# Side-chain swaps in a nanobody against a MIP18 family-like protein

The target is a MIP18 family-like domain-containing protein from candidate phyla bacteria.

Target sequence: MNELQHKIEQALQTVYDPDFPVVDIYTLGLIYDITIEEQKIKVTMSFTTPACPMADYLIASVEGAVRLVAPEYEIAVEVTFDPMWNPRMIRDQDLQRMFE

Starting nanobody, numbered sequentially rather than by an antibody scheme: EVQLVESGGGLVQPGGSLTLSCAASGFTFSIYIMAWYRQAPGKKRELVAGINSKGRTLYADSVKGRFTISRDNAKNSVYLQMNSLRAEDTAVYYCAAVTQDYDYYPYPFYWGQGTLVTVSS

Computed backbone of the complex, before any changes:
């Protein structure tokens, strides 16, 4: 369980937002939650802007990255803007400080 | 019209040094984060170094201690001093400008056209 979550987190670190390619979406803080159940994985994510025209591309990229490391699971991607993403959600503190 | 124009690329031997420059126009340079990215053949474009409006810097681990980013707000220019160059530093280097404004649109990220750095004996 913990090992699979780490594999998923690593896989998500290969995914970039083409509208905000500063760093991968996991380090940006766009992945709000990963829930692993017996045969299901649910990823809750957001975007840097609610009007992202690349939303379908990003959802597909997240699903594809997770499927690569967990091919036997049913994968669901949920998008939320509650809360809205902001730079304080960036997981790398040195990168976060660039926006201060 | 935003423009970022890189210069200073070229061929250099391993262990050598090179300085890249980026001249910027079309935006308020002093309040943007400026960055250098690089892209080697067959690889994704990666962040090399960044410098914010207050002078705080960020470096990729692979270049720490060898590369230095700096900016001159009076000249609207950002520089990358590259020392102790290695073959794996061979790439096209891109200047980038990153806004802190995450409002609706336009996108906050601008690219230059790139300058080639080749490190080879």
């Amino acid at each position: 369980m913990n090992e699979l979550q780490h594999k998923i987190e690593q896989a998500l670190q290969t995914v970039y937002d083409p509208d905000f390619p500063v760093v991968d979406i996991y380090t940006l803080g766009l992945i709000y939650d990963i829930t692993i159940e017996e045969q299901k994985i649910k990823v809750t994510m957001s975007f840097t802007t609610p009007a992202c025209p690349m939303a379908d591309y990003l959802i597909a990229s997240v699903e594809g990255a997770v499927r690569l490391v967990a091919p036997e699971y049913e994968i669901a991607v949920e998008v939320t803007f509650d809360p809205m993403w902001n730079p304080r959600m960036i997981r790398d503190q040195d990168l976060q400080r660039m926006f201060e | 019209e935003v423009q970022l124009v890189e210069s200073g690329g070229g061929l250099v031997q391993p262990g050598g040094s090179l300085t890249l420059s980026c001249a910027a126009s079309g935006f308020t340079f002093s309040i943007y984060i400026m960055a250098w990215y690089r892209q080697a053949p067959g690889k994704k474009r990666e962040l090399v170094a960044g410098i914010n409006s207050k002078g705080r810097t960020l470096y990729a681990d692979s270049v720490k201690g060898r590369f230095t980013i700096s900016r001159d707000n009076a000249k609207n220019s950002v520089y990358l001093q590259m020392n102790s160059l290695r073959a794996e530093d061979t790439a096209v280097y891109y200047c980038a400008a990153v806004t802190q404004d995450y409002d609706y649109y336009p996108y906050p990220f601008y690219w230059g056209q790139g300058t080639l750095v080749t490190v080879s004996s």

All structures and binding outcomes here are computer predictions, not measurements.

## Round 1

The binder's R56, in CDR2, lies against target M98 and the like-charged R97, while its Y105, in CDR3, has no steady partner. Are R56F and Y105W together positive, negative or null for predicted affinity?

Negative, most likely. The model cannot place this variant reliably, so contacts offer no explanation and neither swap can be singled out. The starting design remains the baseline.

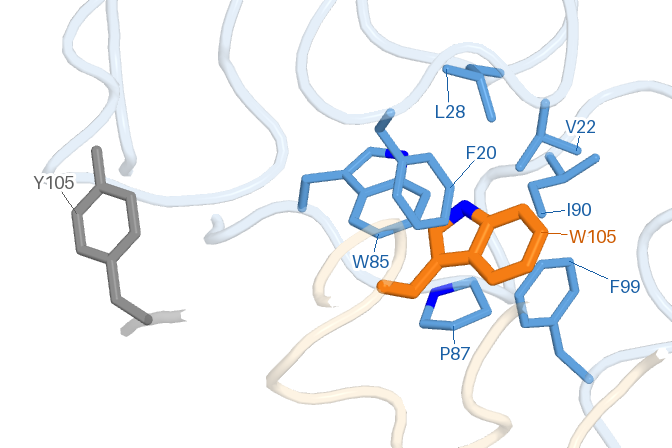
Y105W overlaid on the earlier pose, with the old side chain gray, the new one orange, and target residues including F20, W85 and F99 blue. The close-ups each come from a single predicted structure, whose polar contacts are dashed; only those that persist from model to model count as bonds in the text.

## Round 2

In the binder's CDR3, V98 touches target F99, and P106 makes no lasting contact. Gain, loss or no change from V98W with P106K?

A large predicted gain, and both swaps enter the baseline. W98 reaches target F20, V22 and F99, and binder Y37 now also rests on V22. K106 finds no steady partner. The broad indole plausibly fills a hydrophobic patch, though this round alone cannot separate the swaps.

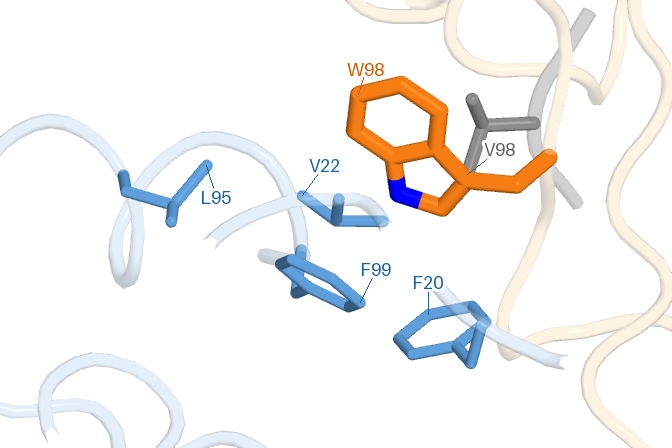
V98W beside target F20, V22, L95 and F99.

## Round 3

In the new baseline, binder Y105 touches target M84 and hydrogen-bonds through its backbone to target T49. Is binding worse or better with Y105G?

Better, by prediction, and G105 is carried forward. The bond to T49 survives, while the M84 contact goes, as does a bond from binder Q100 to the target's F99 backbone. These losses do not explain an improvement; perhaps glycine lets the loop settle with less strain.

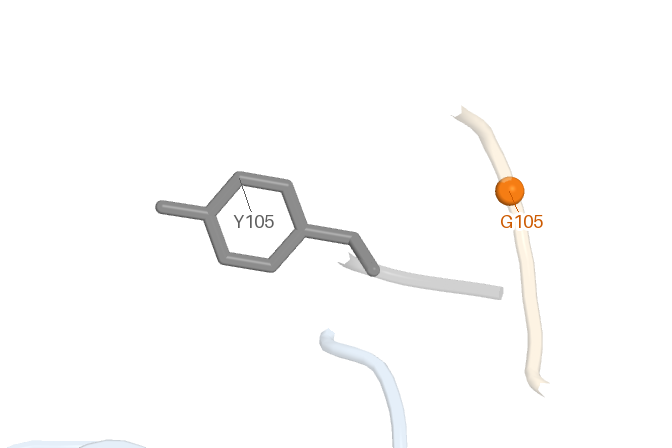
Y105G, with the earlier binder overlaid on the new pose and no target residue near enough to draw.

## Round 4

Binder I33, in CDR1, sits against target M98 and F99. How does I33F rate for affinity: positive, negative or null?

Strongly negative, the model predicts. F33 touches the same pair, but binder Y37 loses its packing against target V22. The ring may be too bulky here, shifting the neighboring interface.

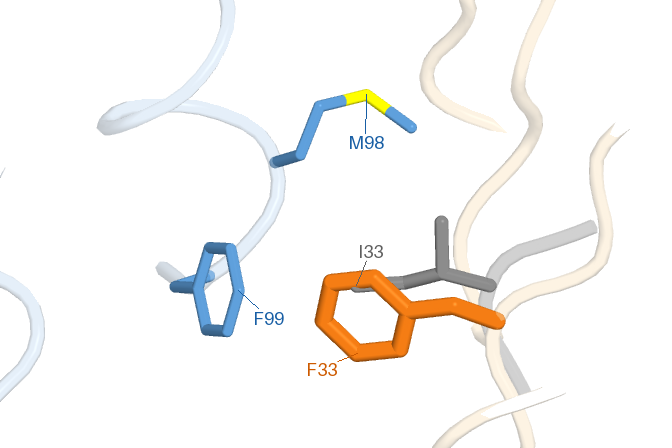
I33F beside target M98 and F99.

## Round 5

Binder G50, in CDR2, only grazes target M98. Does G50Y bring a gain, a loss or no change?

A large predicted loss, with no dependable bound arrangement. A likely reason is that glycine leaves room for the target, and tyrosine takes that room away.

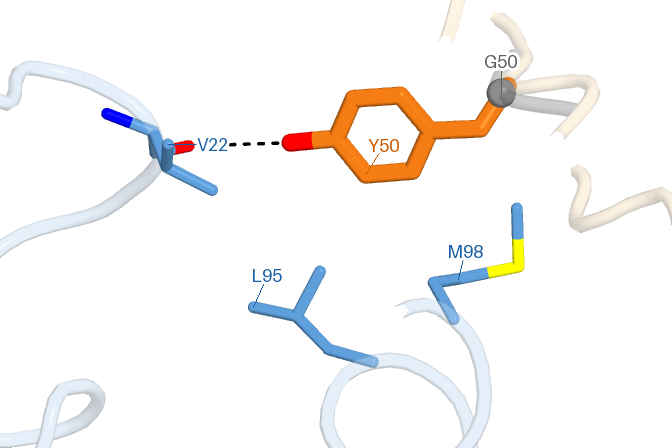
G50Y with target V22, L95 and M98.

## Round 6

Binder R56 leans on target R97 and M98, bringing two positive charges close together. Is binding worse or better with the charge reversal R56E?

Much worse, in the prediction. E56 hardly reaches either residue, and binder F109 loses target F20. New bonds from binder K54 and Q100 to the target backbone do not compensate. Packing by arginine's long side chain seems to matter more than the charge repulsion.

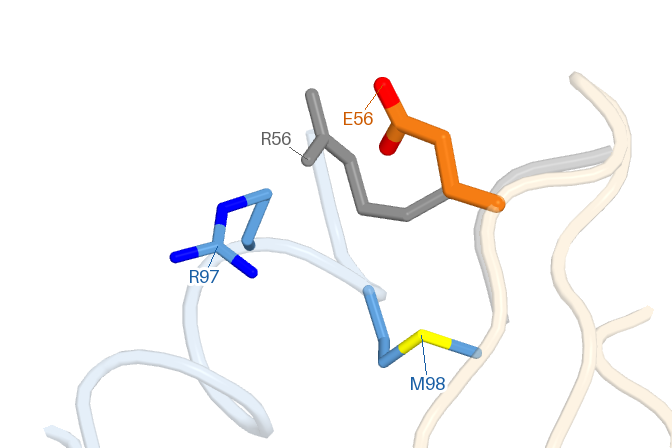
R56E beside target R97 and M98.

## Round 7

Binder R56 contacts target R97 and M98, while binder Y102, in CDR3, just brushes target T49. Is R56F with Y102N positive, negative or null for modelled affinity?

Negative, most likely. F56 keeps both neighbors without the charge repulsion, and N102 has no stable contact. The contacts do not explain the decline, and either swap could be responsible.

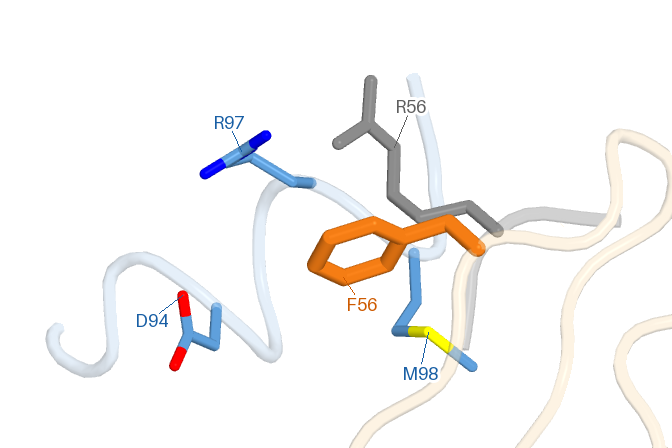
R56F near target D94, R97 and M98.

## Round 8

Binder N52, in CDR2, touches target M98 and hydrogen-bonds to its backbone. Binder W98 spans target F20, V22 and F99. Gain, loss or no change from N52V with W98F?

A large computed loss, and the model settles on no trustworthy pose. Valine's side chain cannot hydrogen-bond, and phenylalanine covers less surface than tryptophan, so both swaps may contribute.

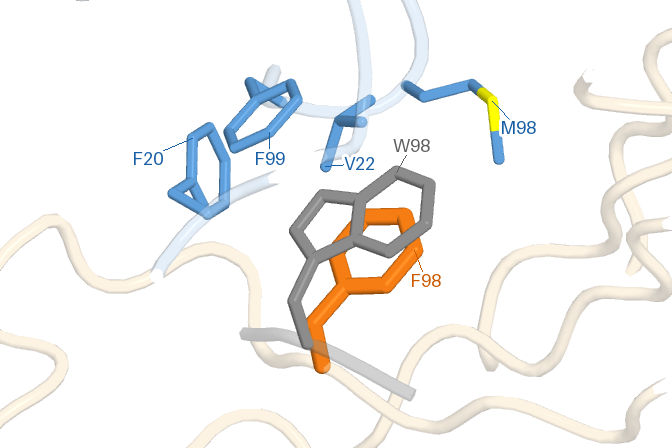
W98F among target F20, V22, M98 and F99.

## Round 9

N52Q lengthens by one carbon the binder side chain that bonds to the target's M98 backbone. Is binding worse or better?

It is predicted to be much worse, although Q52 still touches M98 and bonds to the backbone of target R97, M98 and E100. The contacts give no clear cause. Accommodating the longer amide may distort the fit.

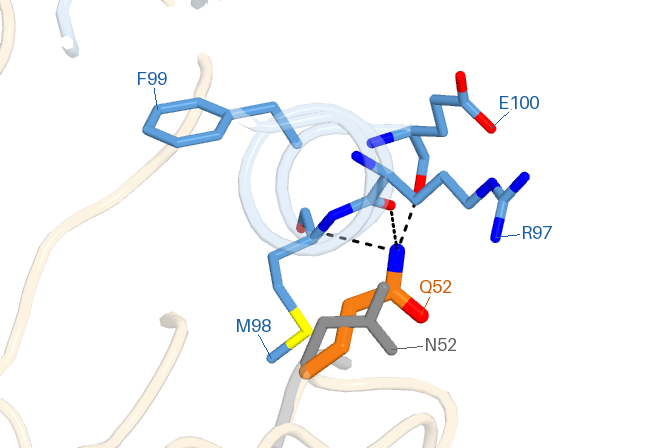
N52Q beside target R97, M98, F99 and E100.

## Round 10

Binder N52 holds the target's M98 backbone, and binder L58, also in CDR2, rests on target L95 and M98. How does N52Y with L58W rate: positive, negative or null?

Strongly negative for predicted affinity. No reliable complex emerges. Two large rings may crowd target M98, but their separate effects are unknown.

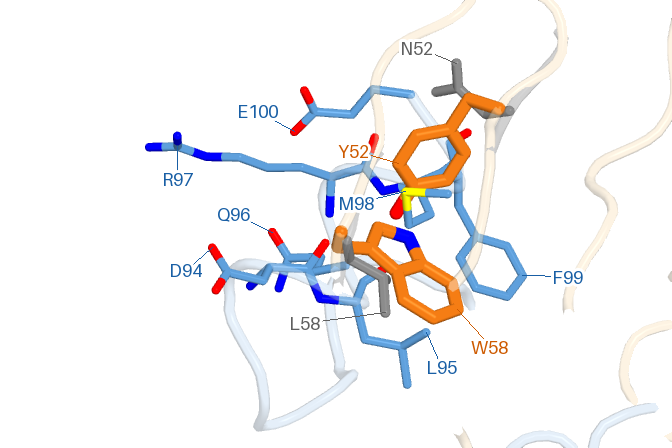
N52Y and L58W overlaid on the earlier pose, along target D94 through E100.

## Round 11

Binder W98 contacts target F20, V22 and F99. Gain, loss or no change from restoring valine with W98V?

A large predicted loss. V98 touches F20 and F99 but misses V22, and binder Q100 no longer lies against target F99. Because binder K106 stays in place, this round isolates the tryptophan and supports it as the main source of the gain in round 2.

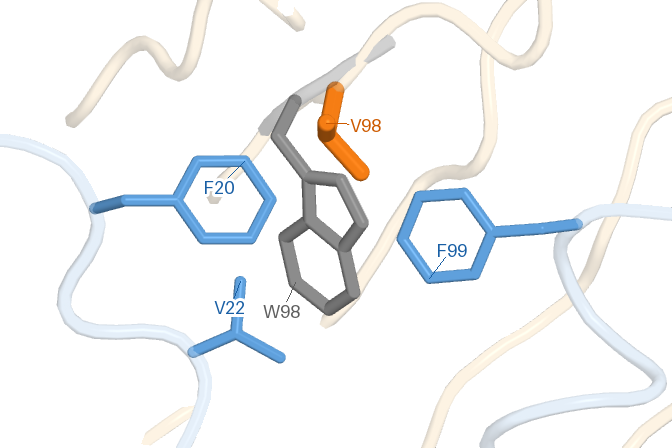
W98V with target F20, V22 and F99.

## Round 12

Binder F109, in CDR3, covers target F20, P21 and V22. Is binding worse or better with F109E?

Much worse, according to the model, which finds no convincing placement. Glutamate probably suffers by replacing a hydrophobic ring with a charge that is costly to bury against this nonpolar loop.

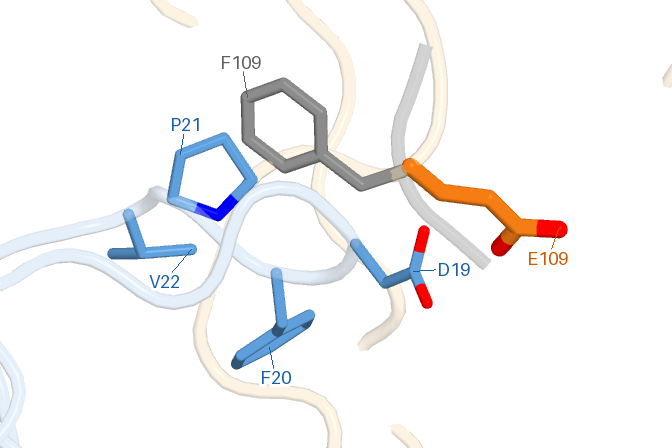
F109E overlaid on the earlier pose, beside target D19, F20, P21 and V22.

## Round 13

Binder Q100, in CDR3, touches target F99 and bonds to the target's E100 backbone. Is Q100N positive, negative or null for predicted affinity?

Null, most likely, so the baseline keeps Q100. N100 still touches F99 and bonds to that residue's backbone instead, apparently an even trade.

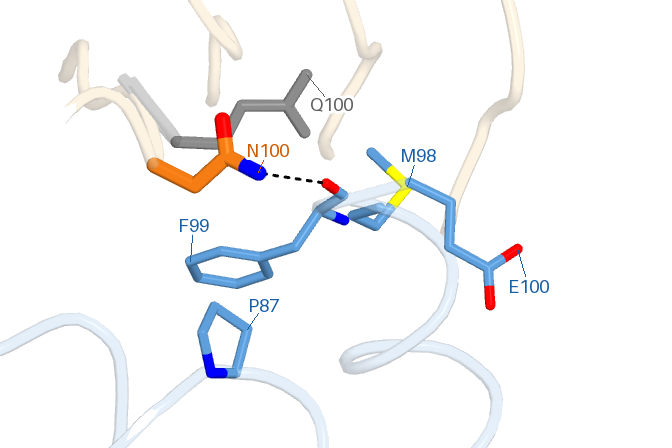
Q100N near target P87, M98, F99 and E100.

## Round 14

Binder Q100 meets target F99 and E100, while binder Y102 skims target T49. Gain, loss or no change from Q100Y with Y102D?

Essentially no predicted change, and neither swap is kept. Y100 lies against target W85, P87 and F99, and D102 forms a salt bridge with target R88. However, binder G105, Y107 and F109 lose their contacts with target T49, W85 and F20, respectively. The gains and losses seem to cancel.

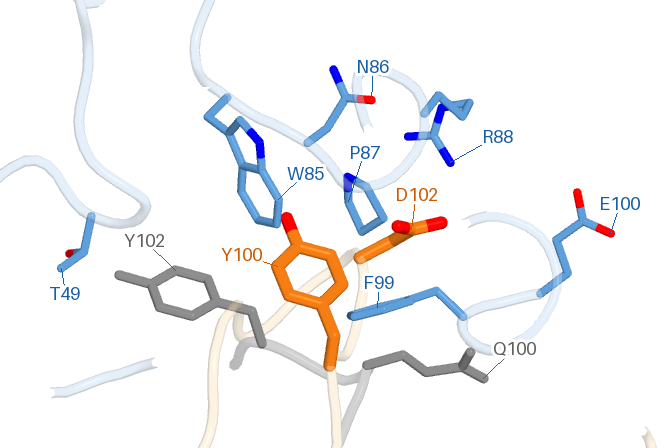
Q100Y and Y102D with target residues including W85, P87, R88 and F99.

## Round 15

Binder R56 lies along target R97 and M98, and binder L58 along target L95 and M98. Is binding worse or better with R56W and L58V?

Much worse, as computed. W56 touches target R97 and E100 but leaves M98, while V58 keeps M98 and loses L95. Poorer coverage of this helix is a plausible cause, with either swap potentially to blame.

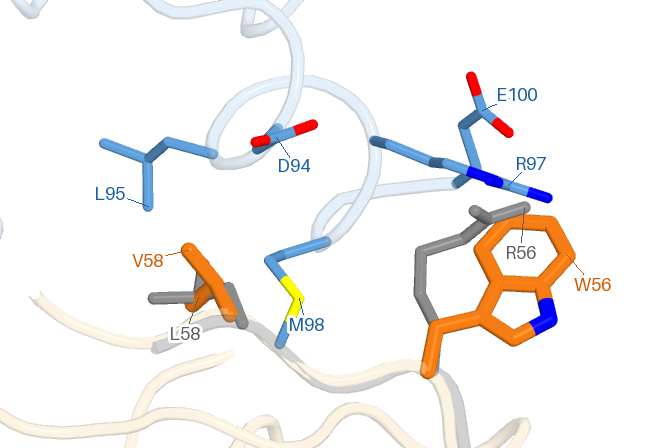
R56W and L58V beside target D94, L95, R97, M98 and E100.

## Round 16

N52L puts a similarly sized nonpolar side chain where the binder hydrogen-bonds to the target's M98 backbone. Is it positive, negative or null for affinity?

Strongly negative in the prediction, with no dependable pose. Together with the other swaps at this position, that suggests the site needs both asparagine's polar amide and its short reach.

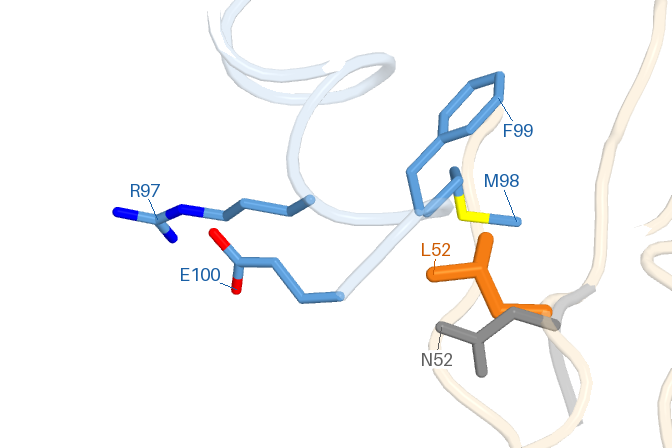
N52L overlaid on the earlier pose, near target R97, M98, F99 and E100.

## Round 17

Binder T57, in CDR2, has only a glancing contact with target M98. Gain, loss or no change from T57M?

No appreciable change is predicted, and T57 stays. M57 is just as marginal a neighbor of M98, so this side chain probably contributes little to the interface.

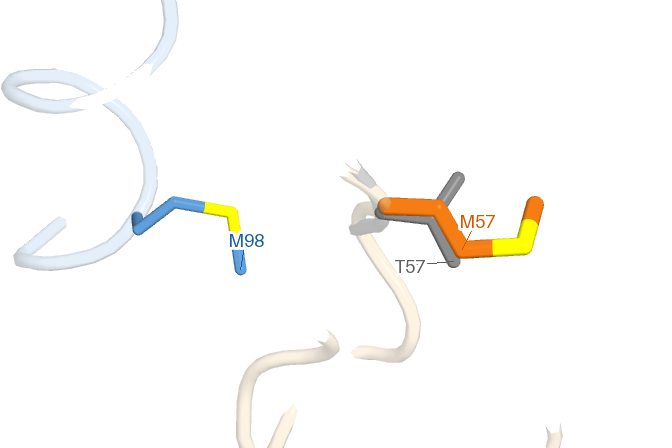
T57M beside target M98.

## What this target wants from a binder

The best design carries V98W, Y105G and P106K, and is predicted to bind far better than the starting nanobody.

Final sequence: EVQLVESGGGLVQPGGSLTLSCAASGFTFSIYIMAWYRQAPGKKRELVAGINSKGRTLYADSVKGRFTISRDNAKNSVYLQMNSLRAEDTAVYYCAAWTQDYDYGKYPFYWGQGTLVTVSS

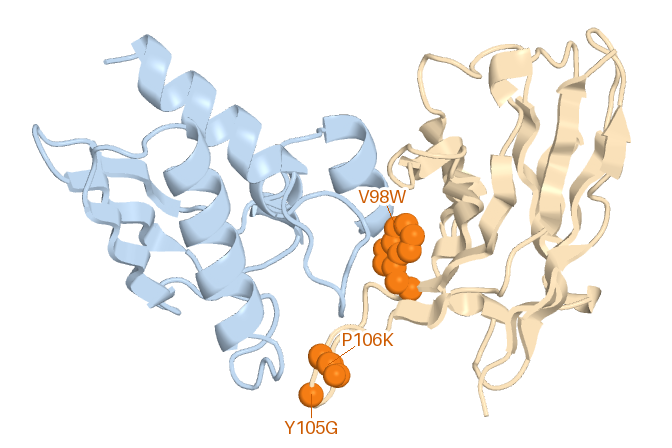
The final complex, with the target pale blue, the binder pale orange and the side chains that differ from the start as orange spheres.

The predictions favor hydrophobic coverage of two target regions: the F20–P21–V22 loop and the helical residues L95, M98 and F99. A large aromatic at binder position 98, tryptophan, bridges them. The binder's aromatic Y37, Y107, F109 and W111 surround the loop, with Y37 also bonding to its backbone.

Around target M98, the predictions favor the binder's original residues: aliphatic I33 and L58, tiny G50, the short amide of N52, and long R56 despite its positive neighbor. The evidence for L58 comes only from paired swaps. Glycine is preferred to tyrosine at binder position 105, where the backbone makes the bond. Binder positions 57 and 100 tolerate the swaps tried, and K106 has no demonstrated benefit of its own.

The predictions argue against aromatic bulk at binder positions 33 and 50, glutamate at 56 or 109, a longer or nonpolar side chain at 52, and a small one at 98. An added hydrogen bond or salt bridge does not by itself ensure better predicted binding.